The target was a bacterial DUF86 domain-containing protein.

Target sequence: MSKKDDTILFLMLQTIDKIFEYSSVFSNVDDFVDDGKSFDACMMNFIALGETISKLSQNFKDRNNHVDWNKIQAFRNIIAHDYFGIDEDEVWQIIKTHLPKLKADIENIIRMPTNQNHKNYKPH

Starting minibinder sequence: MSKEKLDAVKDDIVEEHKENPELLNNLPEADEMYEDVKKRFKKRGLDATDKDVRRVQVPLIFTLSDLKKDQ

A model of the two together, with the target as the first chain:
Amino acid sequence: MSKKDDTILFLMLQTIDKIFEYSSVFSNVDDFVDDGKSFDACMMNFIALGETISKLSQNFKDRNNHVDWNKIQAFRNIIAHDYFGIDEDEVWQIIKTHLPKLKADIENIIRMPTNQNHKNYKPH
Amino acid sequence: MSKEKLDAVKDDIVEEHKENPELLNNLPEADEMYEDVKKRFKKRGLDATDKDVRRVQVPLIFTLSDLKKDQ
């Protein structure tokens, strides 16, 4: 794993955490949608997330193919081309049920990298 | 379009992938999935707008991805 790929993973986690920060202050989808600013901020961060994923090396994606890198890129492309066609209730569902799984996958890669050749980790 | 009709199309596609998990190894590109969803509305005699199609496609992208991970 290259240093560029490591940096990209940390940027992805920061981006995901912003989406959670902006959405977690609401207890239900209606309040999230009625706020508007938080919804748009989450959408911007989904675009940033998809763009950040496009910068990962193909070798890294191949070694970590248990993560579906393409789902976020596909969503980002839909946002970029059809923003007003996206249902806010579905965005809420993505944040609540799918995004935590992606975060956990990325955290697991960082904590227990599958390819140790590019990273010498010593606990001390 | 009603959420019930949207969910019916989405649920059919999800159930097909549960019954035939090999489909998860060849998930279509976004444009291809869009057209498949549009065709499924047409087969049901439903006049789906682009927004109706996206309301099925967007959650389907994530649901099928999670289903693939779980197999």

All structures and binding changes described here were computed from models of the interface, not measured.

## Mutant 1: Phe62→Tyr

With Phe62→Tyr in its fourth helix, the binder was predicted to bind far more weakly. Phe62 had rested against target residues Lys71, Ile72, Phe75, Ile94 and His98, a largely nonpolar patch where an added hydroxyl may be hard to accommodate. The mutant could not be placed reliably on the target, and the starting design remained the parent sequence.

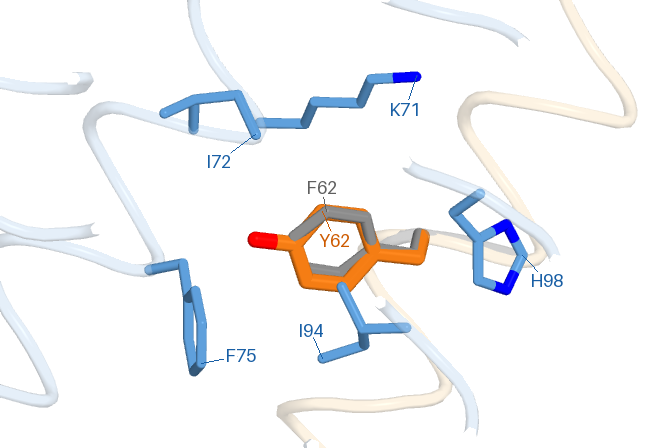
Phe62→Tyr overlaid on the parent's pose, with the old side chain in gray, the new one in orange, and target Lys71, Ile72, Phe75, Ile94 and His98 in blue. In every panel, a dashed line is a polar contact in that particular model; a bond that most other predictions lack is treated as absent in the text.

## Mutant 2: Ser65→Asp

Much weaker binding was predicted for Ser65→Asp. The serine had touched target Asp68 and Lys71 and formed a hydrogen bond with Asp68. No dependable model of the new complex emerged, but repulsion between neighboring carboxylates was a plausible cause.

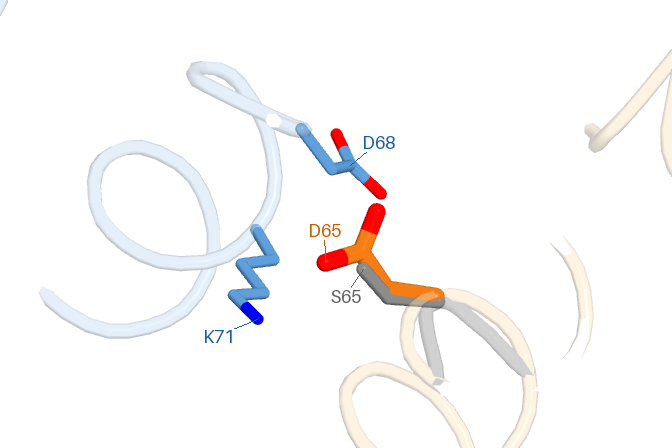
Ser65→Asp overlaid on the parent's pose, beside target Asp68 and Lys71.

## Mutant 3: Val58→Ile

The Val58→Ile mutant was predicted to bind more tightly. Isoleucine kept valine's contacts with target Phe75 and Ile78 and also reached Ile86. Its extra carbon probably filled out this hydrophobic patch, outweighing a lost contact between binder Ile61 and target Ala74. This mutant became the parent sequence.

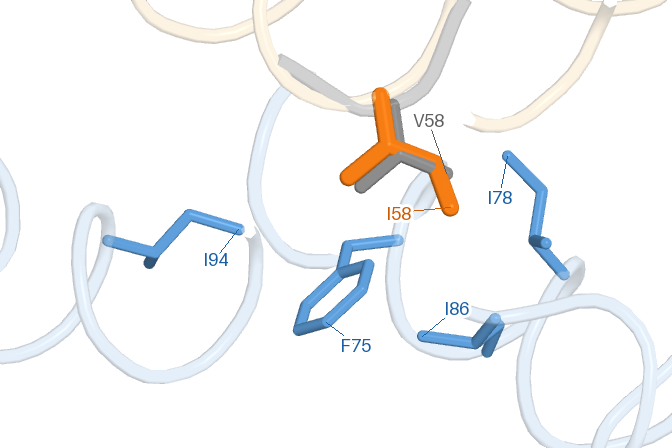
Val58→Ile among target Phe75, Ile78, Ile86 and Ile94.

## Mutant 4: Ile61→Val

Ile61→Val weakened predicted binding sharply. Ile61 had lain against target Lys71, whose long side chain offers a nonpolar surface below its charged tip. Valine may have been too short to reach it, although the mutant's position on the target was uncertain.

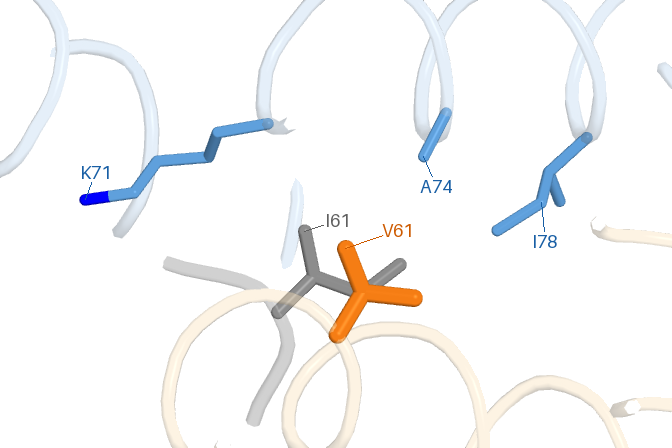
Ile61→Val near target Lys71, Ala74 and Ile78.

## Mutant 5: Arg54→Leu

The binder carrying Arg54→Leu was expected to bind far more weakly. Arginine had both leaned on target Ile78 and formed a salt bridge with Asp82. Leucine could offer only the nonpolar contact, suggesting that the charge mattered, though there was no trustworthy bound structure to confirm this.

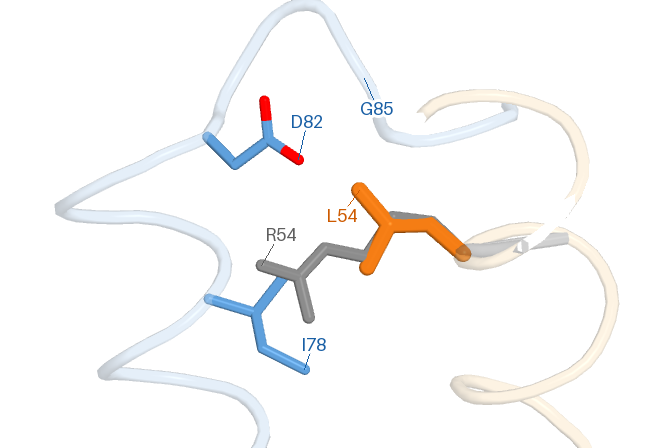
Arg54→Leu superimposed on the parent's pose, with target Ile78, Asp82 and Gly85.

## Mutant 6: Asp50→Asn

Predicted binding became much tighter with Asp50→Asn. The aspartate had made no lasting contact with the target, whereas asparagine formed a hydrogen bond with target Asp82. Nearby, binder Lys51 gained a contact with target Asp87, and binder Arg54 with target Gly85. The likely explanation was that a negative charge facing an acidic surface had given way to a neutral hydrogen-bond donor of similar size. Asn50 joined Ile58 in the parent sequence.

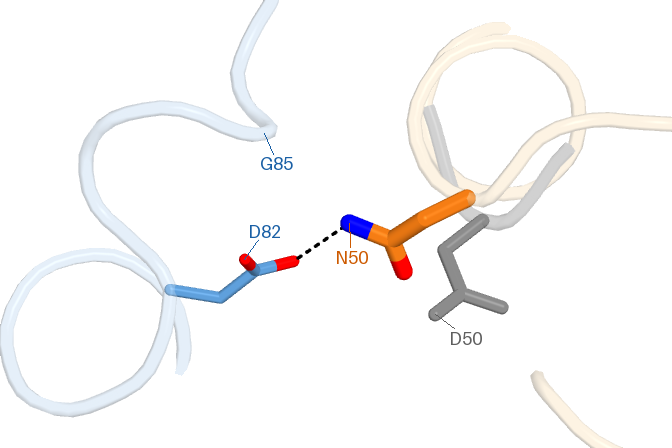
Asp50→Asn beside target Asp82 and Gly85.

## Mutant 7: Asn50→His

The Asn50→His mutant was predicted to bind more weakly. Histidine preserved the hydrogen bond to target Asp82 and also pressed against that residue, so the contacts did not explain the decline. Asparagine was retained.

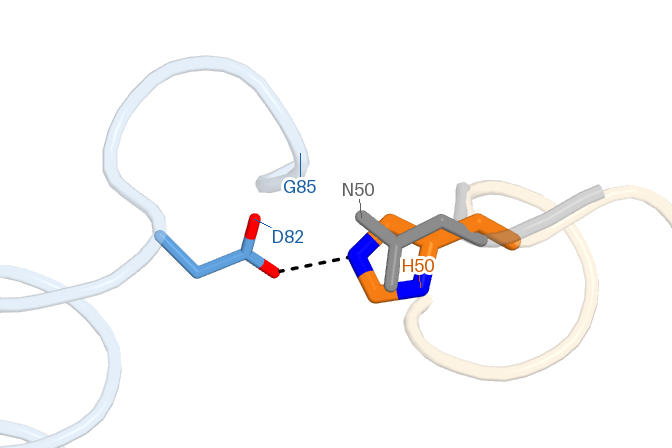
Asn50→His beside target Asp82 and Gly85.

## Mutant 8: Phe62→Met

Phe62→Met gave far weaker computed binding. The model found no convincing placement for this mutant. Methionine is hydrophobic, but its flexible chain probably could not reproduce the fit of a flat, rigid ring against target Ile72, Phe75 and Ile94.

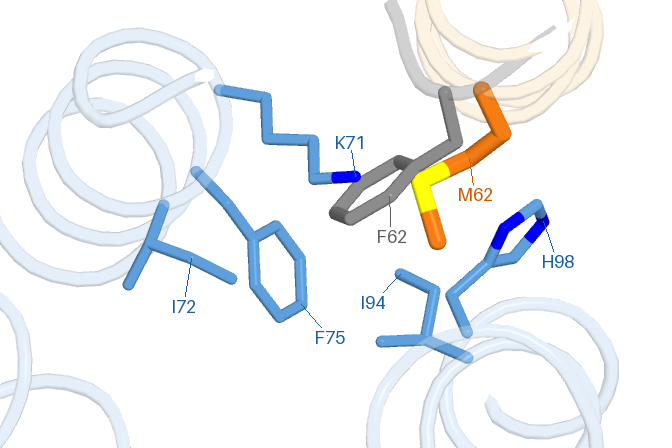
Phe62→Met overlaid on the parent's pose, among target Lys71, Ile72, Phe75, Ile94 and His98.

## Mutant 9: Ile61→Gln

After the substitution Ile61→Gln, the design was predicted to bind much more weakly. A polar amide had replaced the hydrocarbon that met target Lys71, and the bound arrangement was left unresolved. Together with the valine result, this suggested that position 61 needed both the size and the nonpolar character of isoleucine.

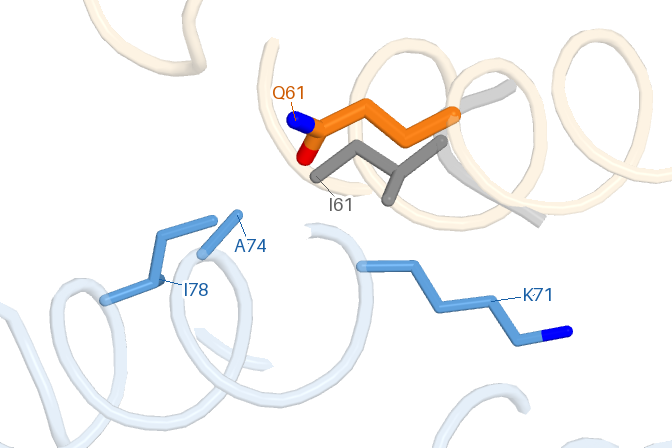
Ile61→Gln superimposed on the parent's pose, near target Lys71, Ala74 and Ile78.

## Mutant 10: Pro59→Ala

Weaker binding was predicted for Pro59→Ala. The proline ring had sat against target Glu90, which alanine only grazed. Binder Lys51 and Arg55 gained salt bridges to target Glu88 and Asp89, respectively, and binder Ile58 reached Glu90, but these additions did not compensate. Although alanine usually suits a helix better, proline may have supplied a local shape that matched this surface.

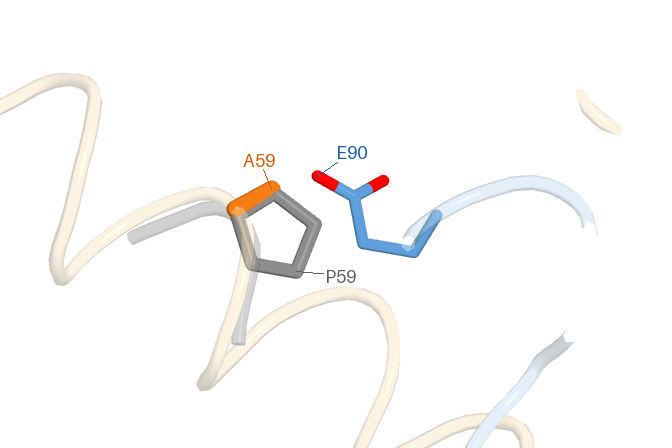
Pro59→Ala next to target Glu90.

## Mutant 11: Lys69→Arg

With Lys69→Arg, the binder was predicted to bind more tightly. Arginine kept lysine's salt bridge to target Asp105 and added close packing against Lys101 and Asp105. Binder Ser65 also gained a hydrogen bond to target Lys71, and binder Asp70 a salt bridge to target Lys101. The broader guanidinium group may have helped seat this end of the helix. Arg69 was carried into the parent sequence.

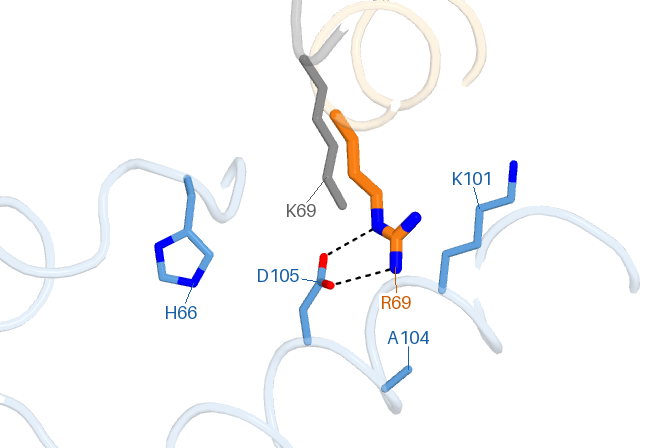
Lys69→Arg with target His66, Lys101, Ala104 and Asp105.

## Mutant 12: Asp70→Leu

The Asp70→Leu mutant was expected to bind more weakly. Leucine gave up the salt bridge to target Lys101 and found no stable partner of its own, while binder Asp66 lost its bridge to target Lys71. Charge pairing with these lysines appeared more useful here than added hydrophobicity.

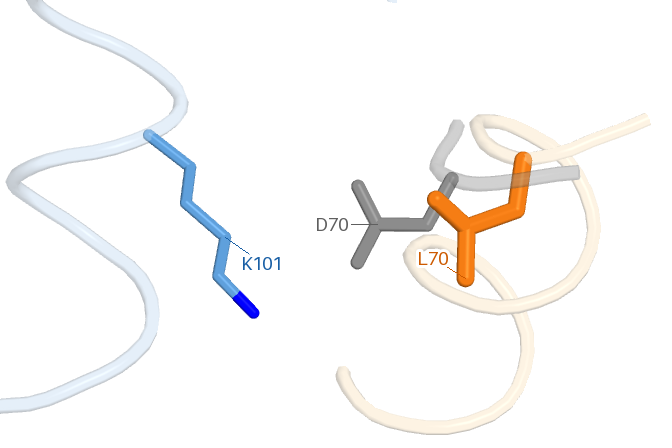
Asp70→Leu near target Lys101.

## Mutant 13: Arg69→Tyr

Arg69→Tyr weakened the modelled binding. In place of arginine's contacts with target Lys101 and Asp105, tyrosine lay against target His66, Val67 and Asp68. Target Lys71 also lost its hydrogen bond with binder Ser65 and its salt bridge with binder Asp66. The ring's new packing apparently could not replace these polar links and the bridge to Asp105.

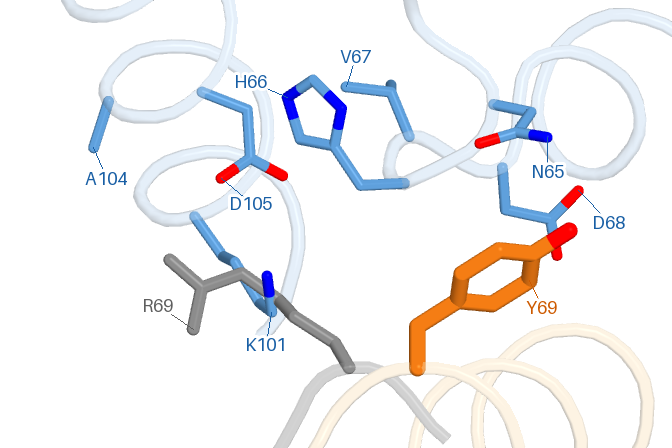
Arg69→Tyr with target residues including His66, Val67, Asp68, Lys101 and Asp105.

## Mutant 14: Ser65→Asp

Made in the updated parent sequence, Ser65→Asp again gave far weaker predicted binding. Serine had formed hydrogen bonds with target Asp68 and Lys71. Aspartate paired with Lys71 in a salt bridge but brought its negative charge close to Asp68, and binder Asp70 lost its bridge to target Lys101. This supported the earlier inference of repulsion, which a new salt bridge seemed unable to offset.

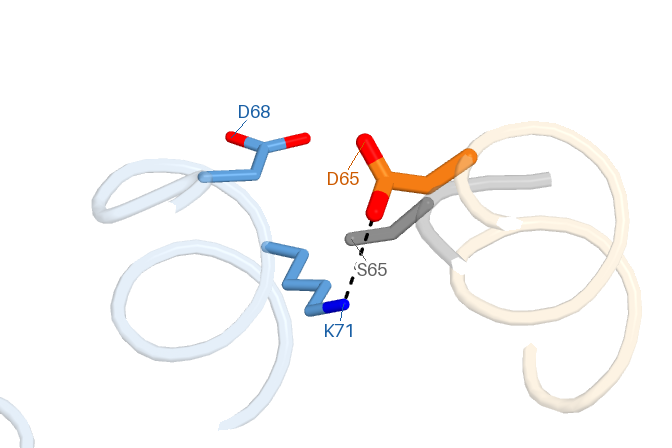
Ser65→Asp beside target Asp68 and Lys71.

## Mutant 15: Phe62→Ala

The Phe62→Ala mutant was predicted to bind far more weakly. It sat differently on the target, with Ala62 touching target Ile47 and Ala80 and making a backbone hydrogen bond to Arg76. None of the ring's former contacts survived at this position, suggesting that phenylalanine had anchored the original arrangement.

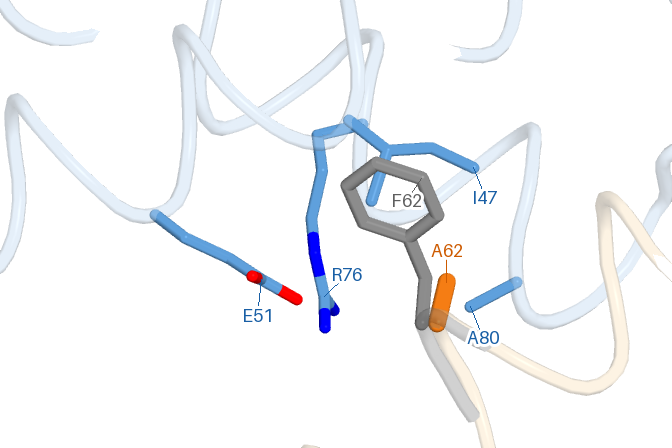
Phe62→Ala with the parent laid onto the mutant's pose, near target Ile47, Glu51, Arg76 and Ala80.

## Mutant 16: Ala8→Glu

Ala8→Glu left predicted binding essentially unchanged. This position lay in the binder's first helix, and neither side chain made sustained contact with the target. The substitution was not kept.

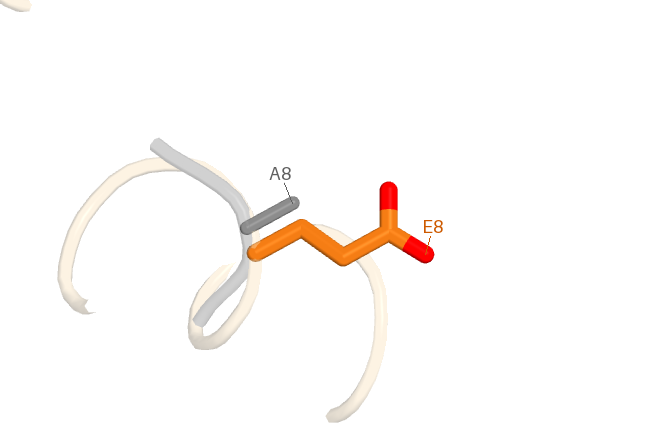
Ala8→Glu, with no target residue close enough to be drawn.

## Mutant 17: Phe62→Tyr

Repeated in the current parent sequence, Phe62→Tyr was again predicted to weaken binding greatly. Tyrosine still met target Lys71, Phe75, Ile94 and His98 but lost contact with Ile72. Its hydroxyl may have shifted the ring, or been costly to bury among nonpolar side chains.

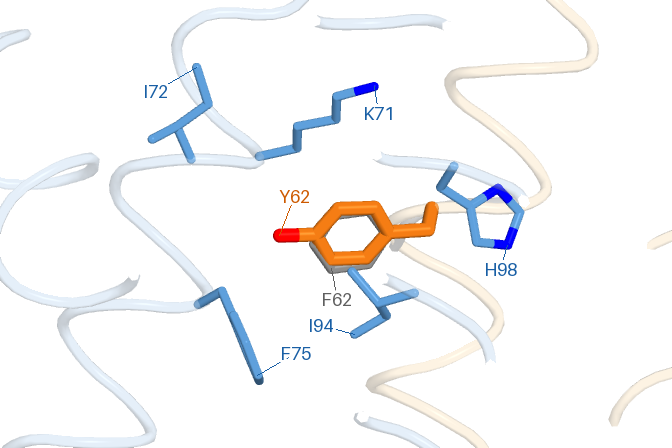
Phe62→Tyr among target Lys71, Ile72, Phe75, Ile94 and His98.

## What the predictions favored

The best design combined Asp50→Asn, Val58→Ile and Lys69→Arg. It was predicted to bind far more tightly than the starting sequence, and its interface was modelled with confidence.

Final sequence: MSKEKLDAVKDDIVEEHKENPELLNNLPEADEMYEDVKKRFKKRGLDATNKDVRRVQIPLIFTLSDLKRDQ

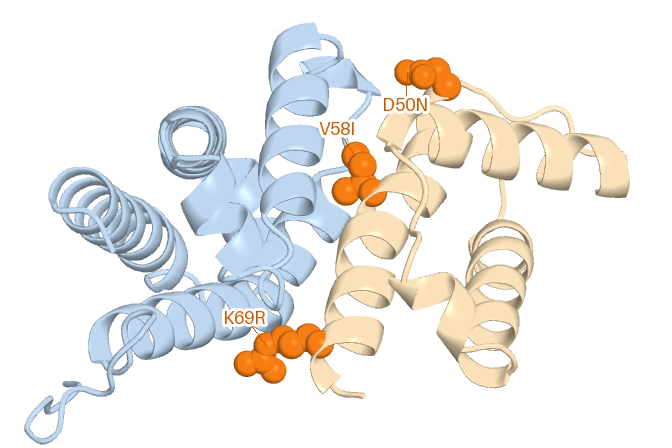
The final complex, with the target in pale blue, the binder in pale orange and the side chains that differ from the start as orange spheres.

The binder's fourth helix carried the interface. At its center, the predictions favored closely fitted nonpolar side chains: Phe62 against target Ile72, Phe75 and Ile94, Ile58 reaching target Ile86, Ile61 along target Lys71, and Pro59 against target Glu90.

On either side, they favored polar groups matched to the target's charges. At one end, neutral Asn50 and positive Arg54 engaged target Asp82, while Arg55, which was never varied, paired with target Asp87. At the other, small, uncharged Ser65 formed hydrogen bonds with target Asp68 and Lys71, Arg69 paired with target Asp105, and Asp70 and the unvaried Asp66 paired with target Lys101.

The predictions argued most strongly against replacing the phenyl ring at binder position 62, shortening Ile61 or making it polar, removing the charge at 54, and placing an acid at 50 or 65, where it would face a target aspartate.